User: A tryptophan on a helix of the target, a LysM domain-containing protein from Sordariomycetes, sits among the strands and loops that a 90-residue minibinder faces.
The target sequence, possibly just one domain: MQFCILLGASFAAIATASLPPINIGYYAMPQRVNHIVAWSPFTPTTTQELGDVCWEQGPVSGTPTWSIIRAASTYAYAPICRNPFSITDIDTNTTYQDLELACVDDNINWNAWPEVTAVVDRATNKAVETCVPVPPLEDGSSWQAFCGSPLQSMLRYEWACKSV
The starting binder: GRRMTIEIELKKNKKTGKLYFEVKATQQEGDKIIEATVEVPVKDDNEEVAKKFIKKLIDKGIKFSPDHRELQIEEIAYAAEDLIEEYKSQ

Predicted complex (target, then binder):
Amino acid sequence: MQFCILLGASFAAIATASLPPINIGYYAMPQRVNHIVAWSPFTPTTTQELGDVCWEQGPVSGTPTWSIIRAASTYAYAPICRNPFSITDIDTNTTYQDLELACVDDNINWNAWPEVTAVVDRATNKAVETCVPVPPLEDGSSWQAFCGSPLQSMLRYEWACKSV
Amino acid sequence: GRRMTIEIELKKNKKTGKLYFEVKATQQEGDKIIEATVEVPVKDDNEEVAKKFIKKLIDKGIKFSPDHRELQIEEIAYAAEDLIEEYKSQ
């Protein structure tokens, strides 16, 4: 019993090892398109920390901290939800493949802002993270940060996801 | 962490009258700062201009993640387009 429990706990910890936190937002190019982006595992607590997510602003090592979640097609009416993406946990350098977003309305097109409810593992069709709106900042400022980009694009933080 | 700023300016060669883009990149990695300035002639295809900027910046030691490459090309191409349109409106 105790020996099997210890082995089961060891394998259960590995087998039940949670995905890292996944954070979802969008990269807003002024007067251009917006892109839905995901990053892991860094969860910002201030707009300055959100700014550390922009572009190549990640942990040391040169590994990027975010991925773009693309619609299935470049047409303006193509939905973003239920399309495959991968995410790299920058702390462990582990890439999780074949993820998708589940949304309140999975058919909302990519030029609109979907309401995200979960991250789903496409191989198992099971939600592996649940997503909630990021709580408002206490000082009333918006969850956005300017990136040092040519268009002065802004990263907005919208959904915080954590493992089930 | 690593931080990067990219600035693009449209300039005119005083001798030839030809327009070109100047791109300045500043990248901080820990205590180390890398700065690079590159120039690319104005061309009709702003995506090709953007790819050329990125290649020249990489040659100068600026690091670009392949995961962001499509977004980087898109943003630089839009910025180049905006600068040309602003110039033509004057």
How does the binder meet that tryptophan?

Model: All structures and binding effects here come from computation rather than measurement. The tryptophan is the target's Trp55, touched by both the binder's first strand and its second helix. That helix also reaches the target's Tyr27, His35, Trp66 and Arg32, and a loop containing Pro150.

User: Can I order Arg2Leu without worrying about losing binding?

Model: Yes, predicted binding holds about steady. Arg2, in the binder's opening loop, forms a salt bridge with the target's Glu56 and backbone hydrogen bonds with Gln57 and Gly58. Leucine only grazes them, and the binder's Met4 and Glu75 lose their packing against Trp55. Those contacts seem dispensable, but with no gain, the starting design stays the running best.

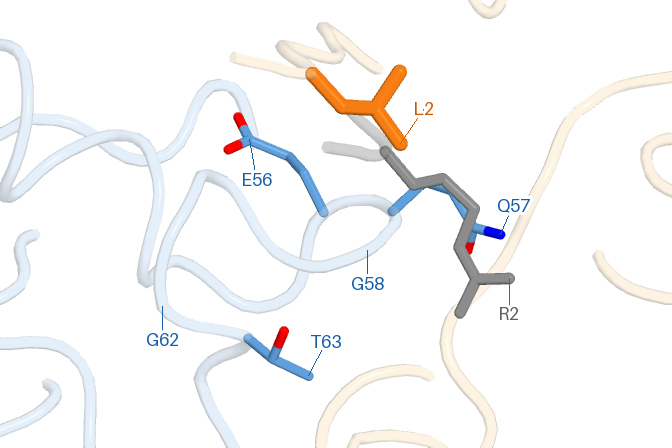
Arg2Leu beside the target's Glu56, Gln57 and Gly58, with the old side chain gray, the new one orange and target residues blue. In every panel, a dashed line is a polar contact in that particular model; the text follows the consensus of the predictions, so the two can differ.

User: What's the verdict on Glu75Ala?

Model: Unfavourable, with far weaker predicted binding. Glu75, on the binder's second helix, hydrogen-bonds to the target's Tyr27, Ser149 and Ser153 and to the backbone of Leu151. Alanine's methyl group can accept none of these bonds, which probably explains why the variant has no reliable placement.

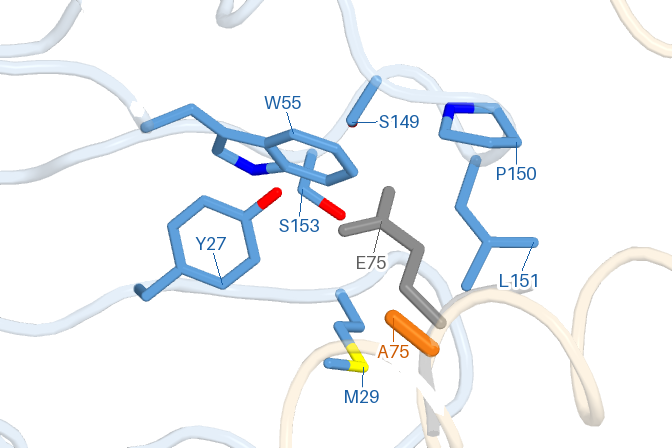
Glu75Ala, overlaid on the earlier pose, near the target's Tyr27, Ser149, Leu151 and Ser153.

User: Is binding preserved, improved or reduced following Met4Tyr?

Model: Preserved, according to the prediction. Met4, on the binder's first strand, rests against the target's Trp55. Tyrosine gives up that contact and just brushes Glu56, Gln57 and Gly148. The position apparently has room for a ring but gains nothing from it, so methionine stays.

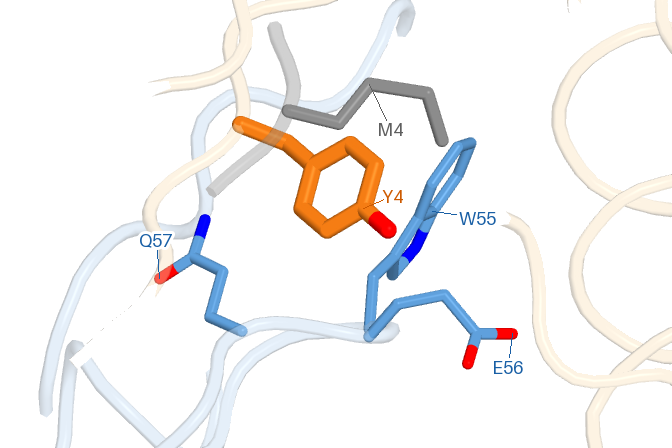
Met4Tyr beside the target's Trp55, Glu56 and Gln57.

User: What does Phe64Glu do to affinity for the target?

Model: It sharply reduces predicted affinity. Phe64, in a binder loop, hardly reaches the target's Glu56, so lost contacts don't explain why the modelled complex becomes uncertain. The new negative charge might repel Glu56, or the ring might support the binder's own fold.

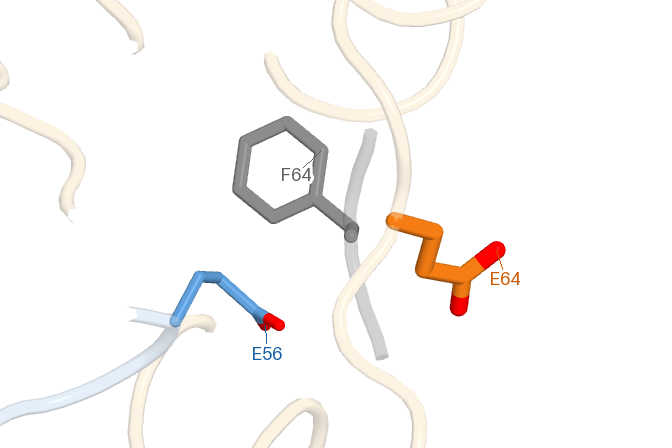
Phe64Glu, overlaid on the earlier pose, near the target's Glu56.

User: Does the Arg3Asn variant bind more tightly than the running best?

Model: No, predicted binding is much weaker. Arg3, on the binder's first strand, lies against the target's Gln57, while the asparagine variant finds no convincing pose. One contact hardly accounts for that. Asparagine is shorter, uncharged and generally less suited to strands, and any of these could matter.

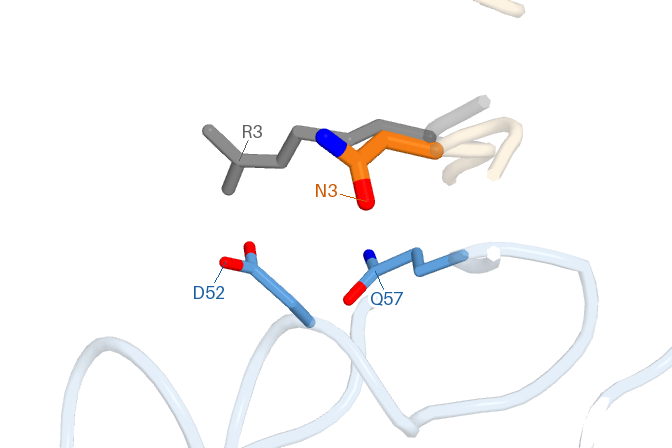
Arg3Asn, overlaid on the earlier pose, near the target's Asp52 and Gln57.

User: Does Glu74Ser weaken or strengthen the association?

Model: It weakens the modelled association greatly. Glu74, on the binder's second helix, presses against the target's Met29 and hydrogen-bonds to His35. With serine, the binder's position becomes doubtful. Serine can form hydrogen bonds too, but is probably too short to make this one or to cover the methionine.

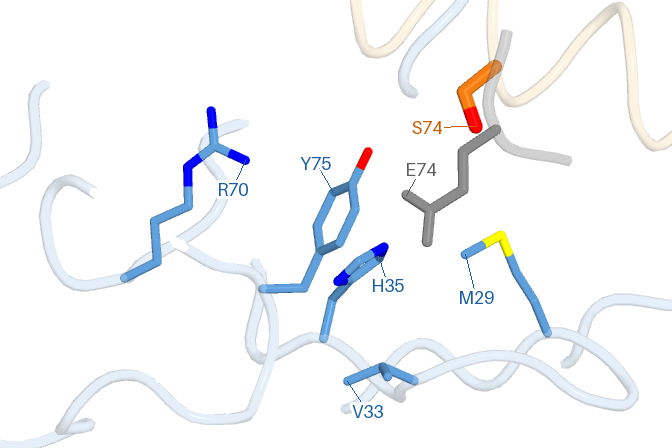
Glu74Ser near the target's Met29, Val33 and His35.

User: Can I order Tyr78Gln without risking binding?

Model: No, binding is expected to drop steeply. Tyr78, a turn further along the binder's helix, contacts the target's Met29, Arg32 and Leu151. Glutamine yields no dependable pose. A broad ring suits two hydrophobic side chains and an arginine's long stem, and a flexible amide is likely a poor substitute.

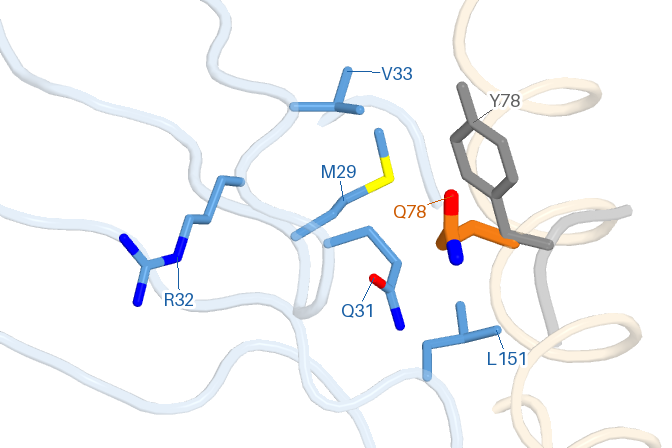
Tyr78Gln near the target's Met29, Arg32 and Leu151.

User: And the verdict on Arg2Lys?

Model: Neutral, with predicted binding about the same. Lysine keeps the positive charge, yet trades the salt bridge to the target's Glu56 and the backbone bonds for packing and a hydrogen bond with Gln57. As with leucine, this suggests a tolerant position. Arg2 stays.

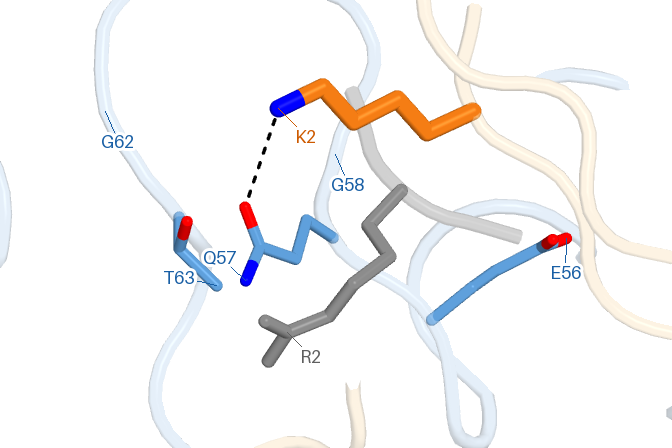
Arg2Lys beside the target's Glu56, Gln57 and Gly58.

User: Does Glu75Tyr preserve, improve or reduce binding?

Model: It reduces predicted binding heavily. No trustworthy pose emerges to replace glutamate's hydrogen bonds with the target's Tyr27, serines and Leu151 backbone. Tyrosine is bulky, and its lone hydroxyl is unlikely to satisfy those partners. Since alanine also fares badly, the pocket seems to call for a carboxylate of the right reach.

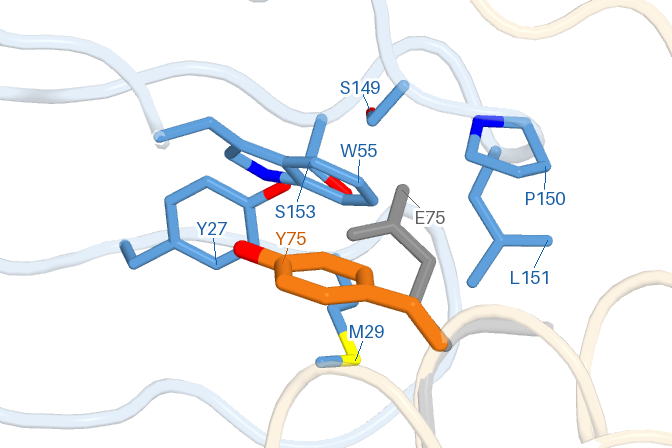
Glu75Tyr, overlaid on the earlier pose, near the target's Tyr27, Ser149, Leu151 and Ser153.

User: What does Ile6Tyr do to affinity?

Model: It lowers computed affinity a great deal. Ile6, on the binder's first strand, nestles against the target's Trp55 and Pro150, while its backbone hydrogen-bonds to that of Gly148. The variant has no clear docking position. A long, rigid ring may crowd this space and push the backbones apart.

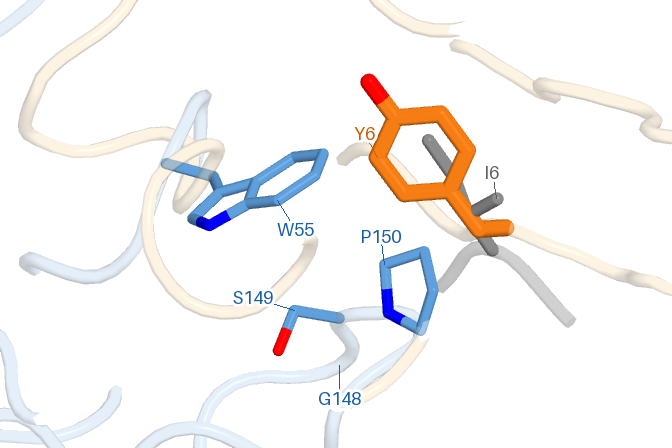
Ile6Tyr, overlaid on the earlier pose, near the target's Trp55, Gly148 and Pro150.

User: Does Ala79Ile bind more tightly than the running best?

Model: No, it is predicted to bind far more weakly. Ala79, on the binder's second helix, sits against the target's Pro150 and Leu151, and isoleucine leaves the pose unresolved. Those neighbours are hydrophobic, but the helix probably passes too close to admit a branched side chain.

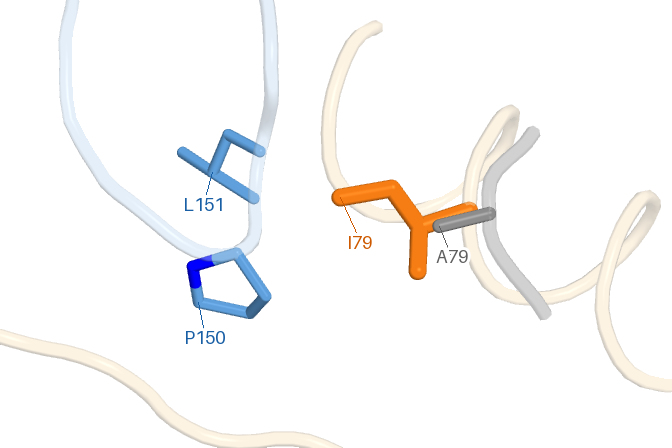
Ala79Ile beside the target's Pro150 and Leu151.

User: Does Met4Ala weaken or strengthen the association?

Model: It weakens it substantially in the prediction. Methionine touches the target's Trp55, and with alanine no credible arrangement appears. That contact can't be the whole explanation, because tyrosine loses it at no evident cost. Position 4 more likely needs bulk, perhaps to support the binder's own packing.

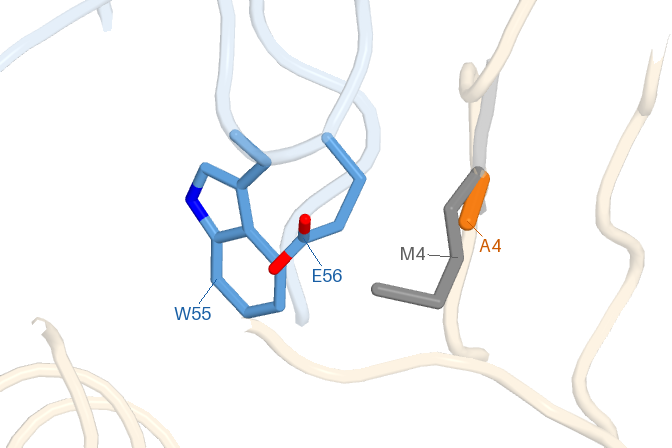
Met4Ala, overlaid on the earlier pose, near the target's Trp55 and Glu56.

User: Can I order Glu47Phe without worrying about losing binding?

Model: Yes, binding is predicted to improve. Neither residue at this position on the binder's first helix keeps contact with the target. Elsewhere, the binder's Ser65 gains a hydrogen bond to the target's Glu56, while His68 loses its bond to the Trp66 backbone and Glu75 its packing against Trp55. These changes don't explain the gain, which may be indirect. Glu47Phe joins the running best.

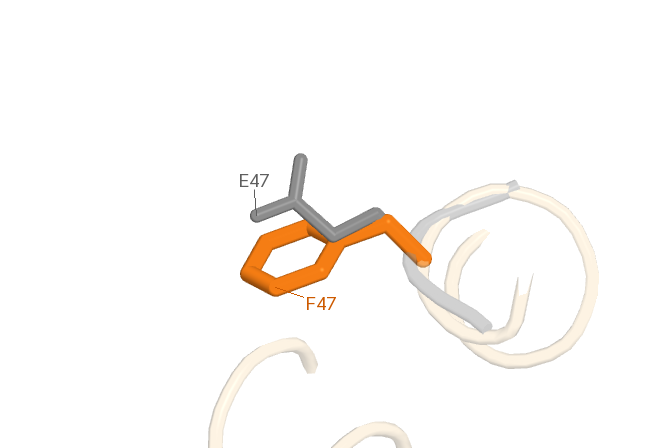
Glu47Phe, with no target residue close enough to draw.

User: What's the verdict on Gln28Thr?

Model: Neutral, as predicted binding barely moves. Position 28, on the binder's second strand, has no lasting target contact with either side chain. Threonine generally suits strands but brings no evident benefit, so Gln28 stays.

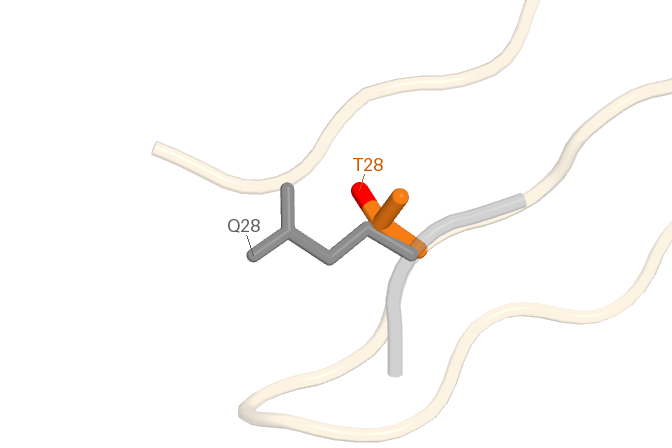
Gln28Thr, with no target residue close enough to draw.

User: Is binding preserved, improved or reduced following Asp67Val?

Model: Improved, in the prediction. Asp67, on the binder's second helix, only skims the target's Trp66, Ser67 and Ile68. Valine settles against Trp66 and Ile68, a hydrophobic patch that plausibly prefers it to a charge.

The pose also shifts. The binder's Arg2 gains a backbone hydrogen bond with Trp55, Arg3 packs against that tryptophan, and the Ile6 backbone switches from Gly148 to Ser149. Leu71 loses contact with Met29, and Glu75 its hydrogen bond to Ser149, so the gain may reflect the whole rearrangement. Asp67Val is carried forward.

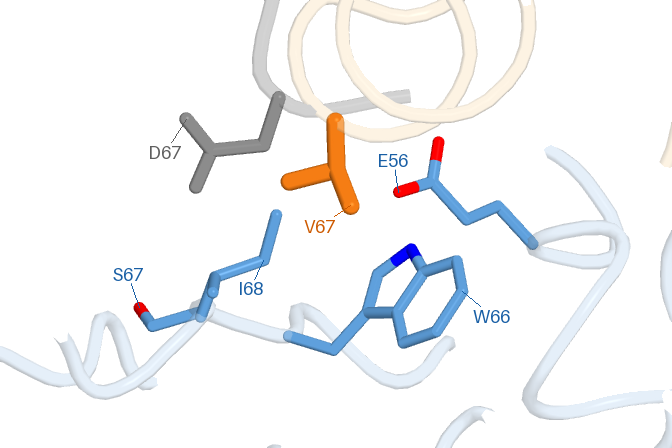
Asp67Val beside the target's Trp66, Ser67 and Ile68.

User: What does Phe53Leu do to affinity?

Model: It leaves predicted affinity essentially alone. Neither side chain at this position on the binder's first helix makes steady contact with the target. The smaller hydrophobic residue seems tolerated without helping, so Phe53 stays.

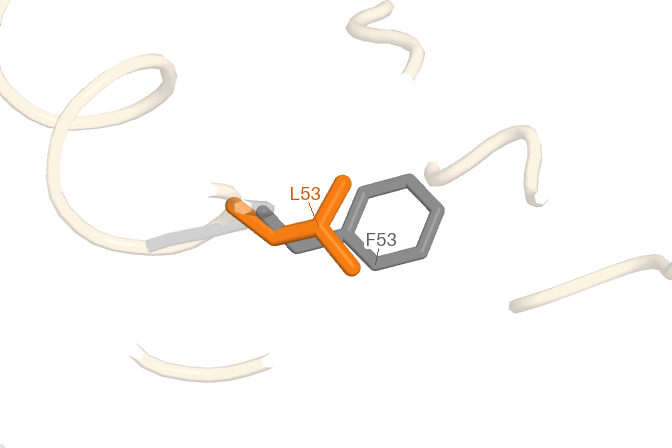
Phe53Leu, with no target residue close enough to draw.

User: Which design comes out best overall?

Model: Glu47Phe + Asp67Val, which has a confidently modelled interface and far better predicted binding than the start.
Its sequence: GRRMTIEIELKKNKKTGKLYFEVKATQQEGDKIIEATVEVPVKDDNFEVAKKFIKKLIDKGIKFSPVHRELQIEEIAYAAEDLIEEYKSQ

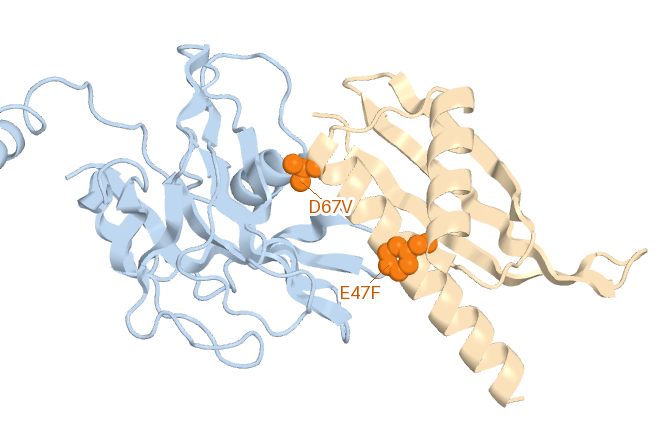
The final complex, with the target pale blue, the binder pale orange and the side chains that differ from the start as orange spheres.

User: So what does this target want from a binder?

Model: The predictions favour a helix with closely fitted polar groups. Keep the binder's Glu75 for the target's Tyr27, Ser153 and Leu151 backbone, and Glu74 for His35. Around them, the predictions favour an aromatic ring at 78, a small residue at 79 against Pro150, and a hydrophobic one at 67 against Trp66 and Ile68. The binder's Leu71 packs on that same patch, and Glu70, Glu81 and Asp82 pair with the target's Arg70 and Arg32, though no variant tests those four.

Along the strand beside the target's Trp55 and Pro150, the predictions favour the binder's Arg3, a bulky residue at 4 and a compact hydrophobic one at 6. They also favour phenylalanine at 47 and 64, for unclear reasons, while positions 2, 28 and 53 tolerate the changes tried. They argue against shrinking 3, 4 or 74, enlarging 6 or 79, losing the ring at 78, adding a negative charge at 64, or replacing the carboxylate at 75.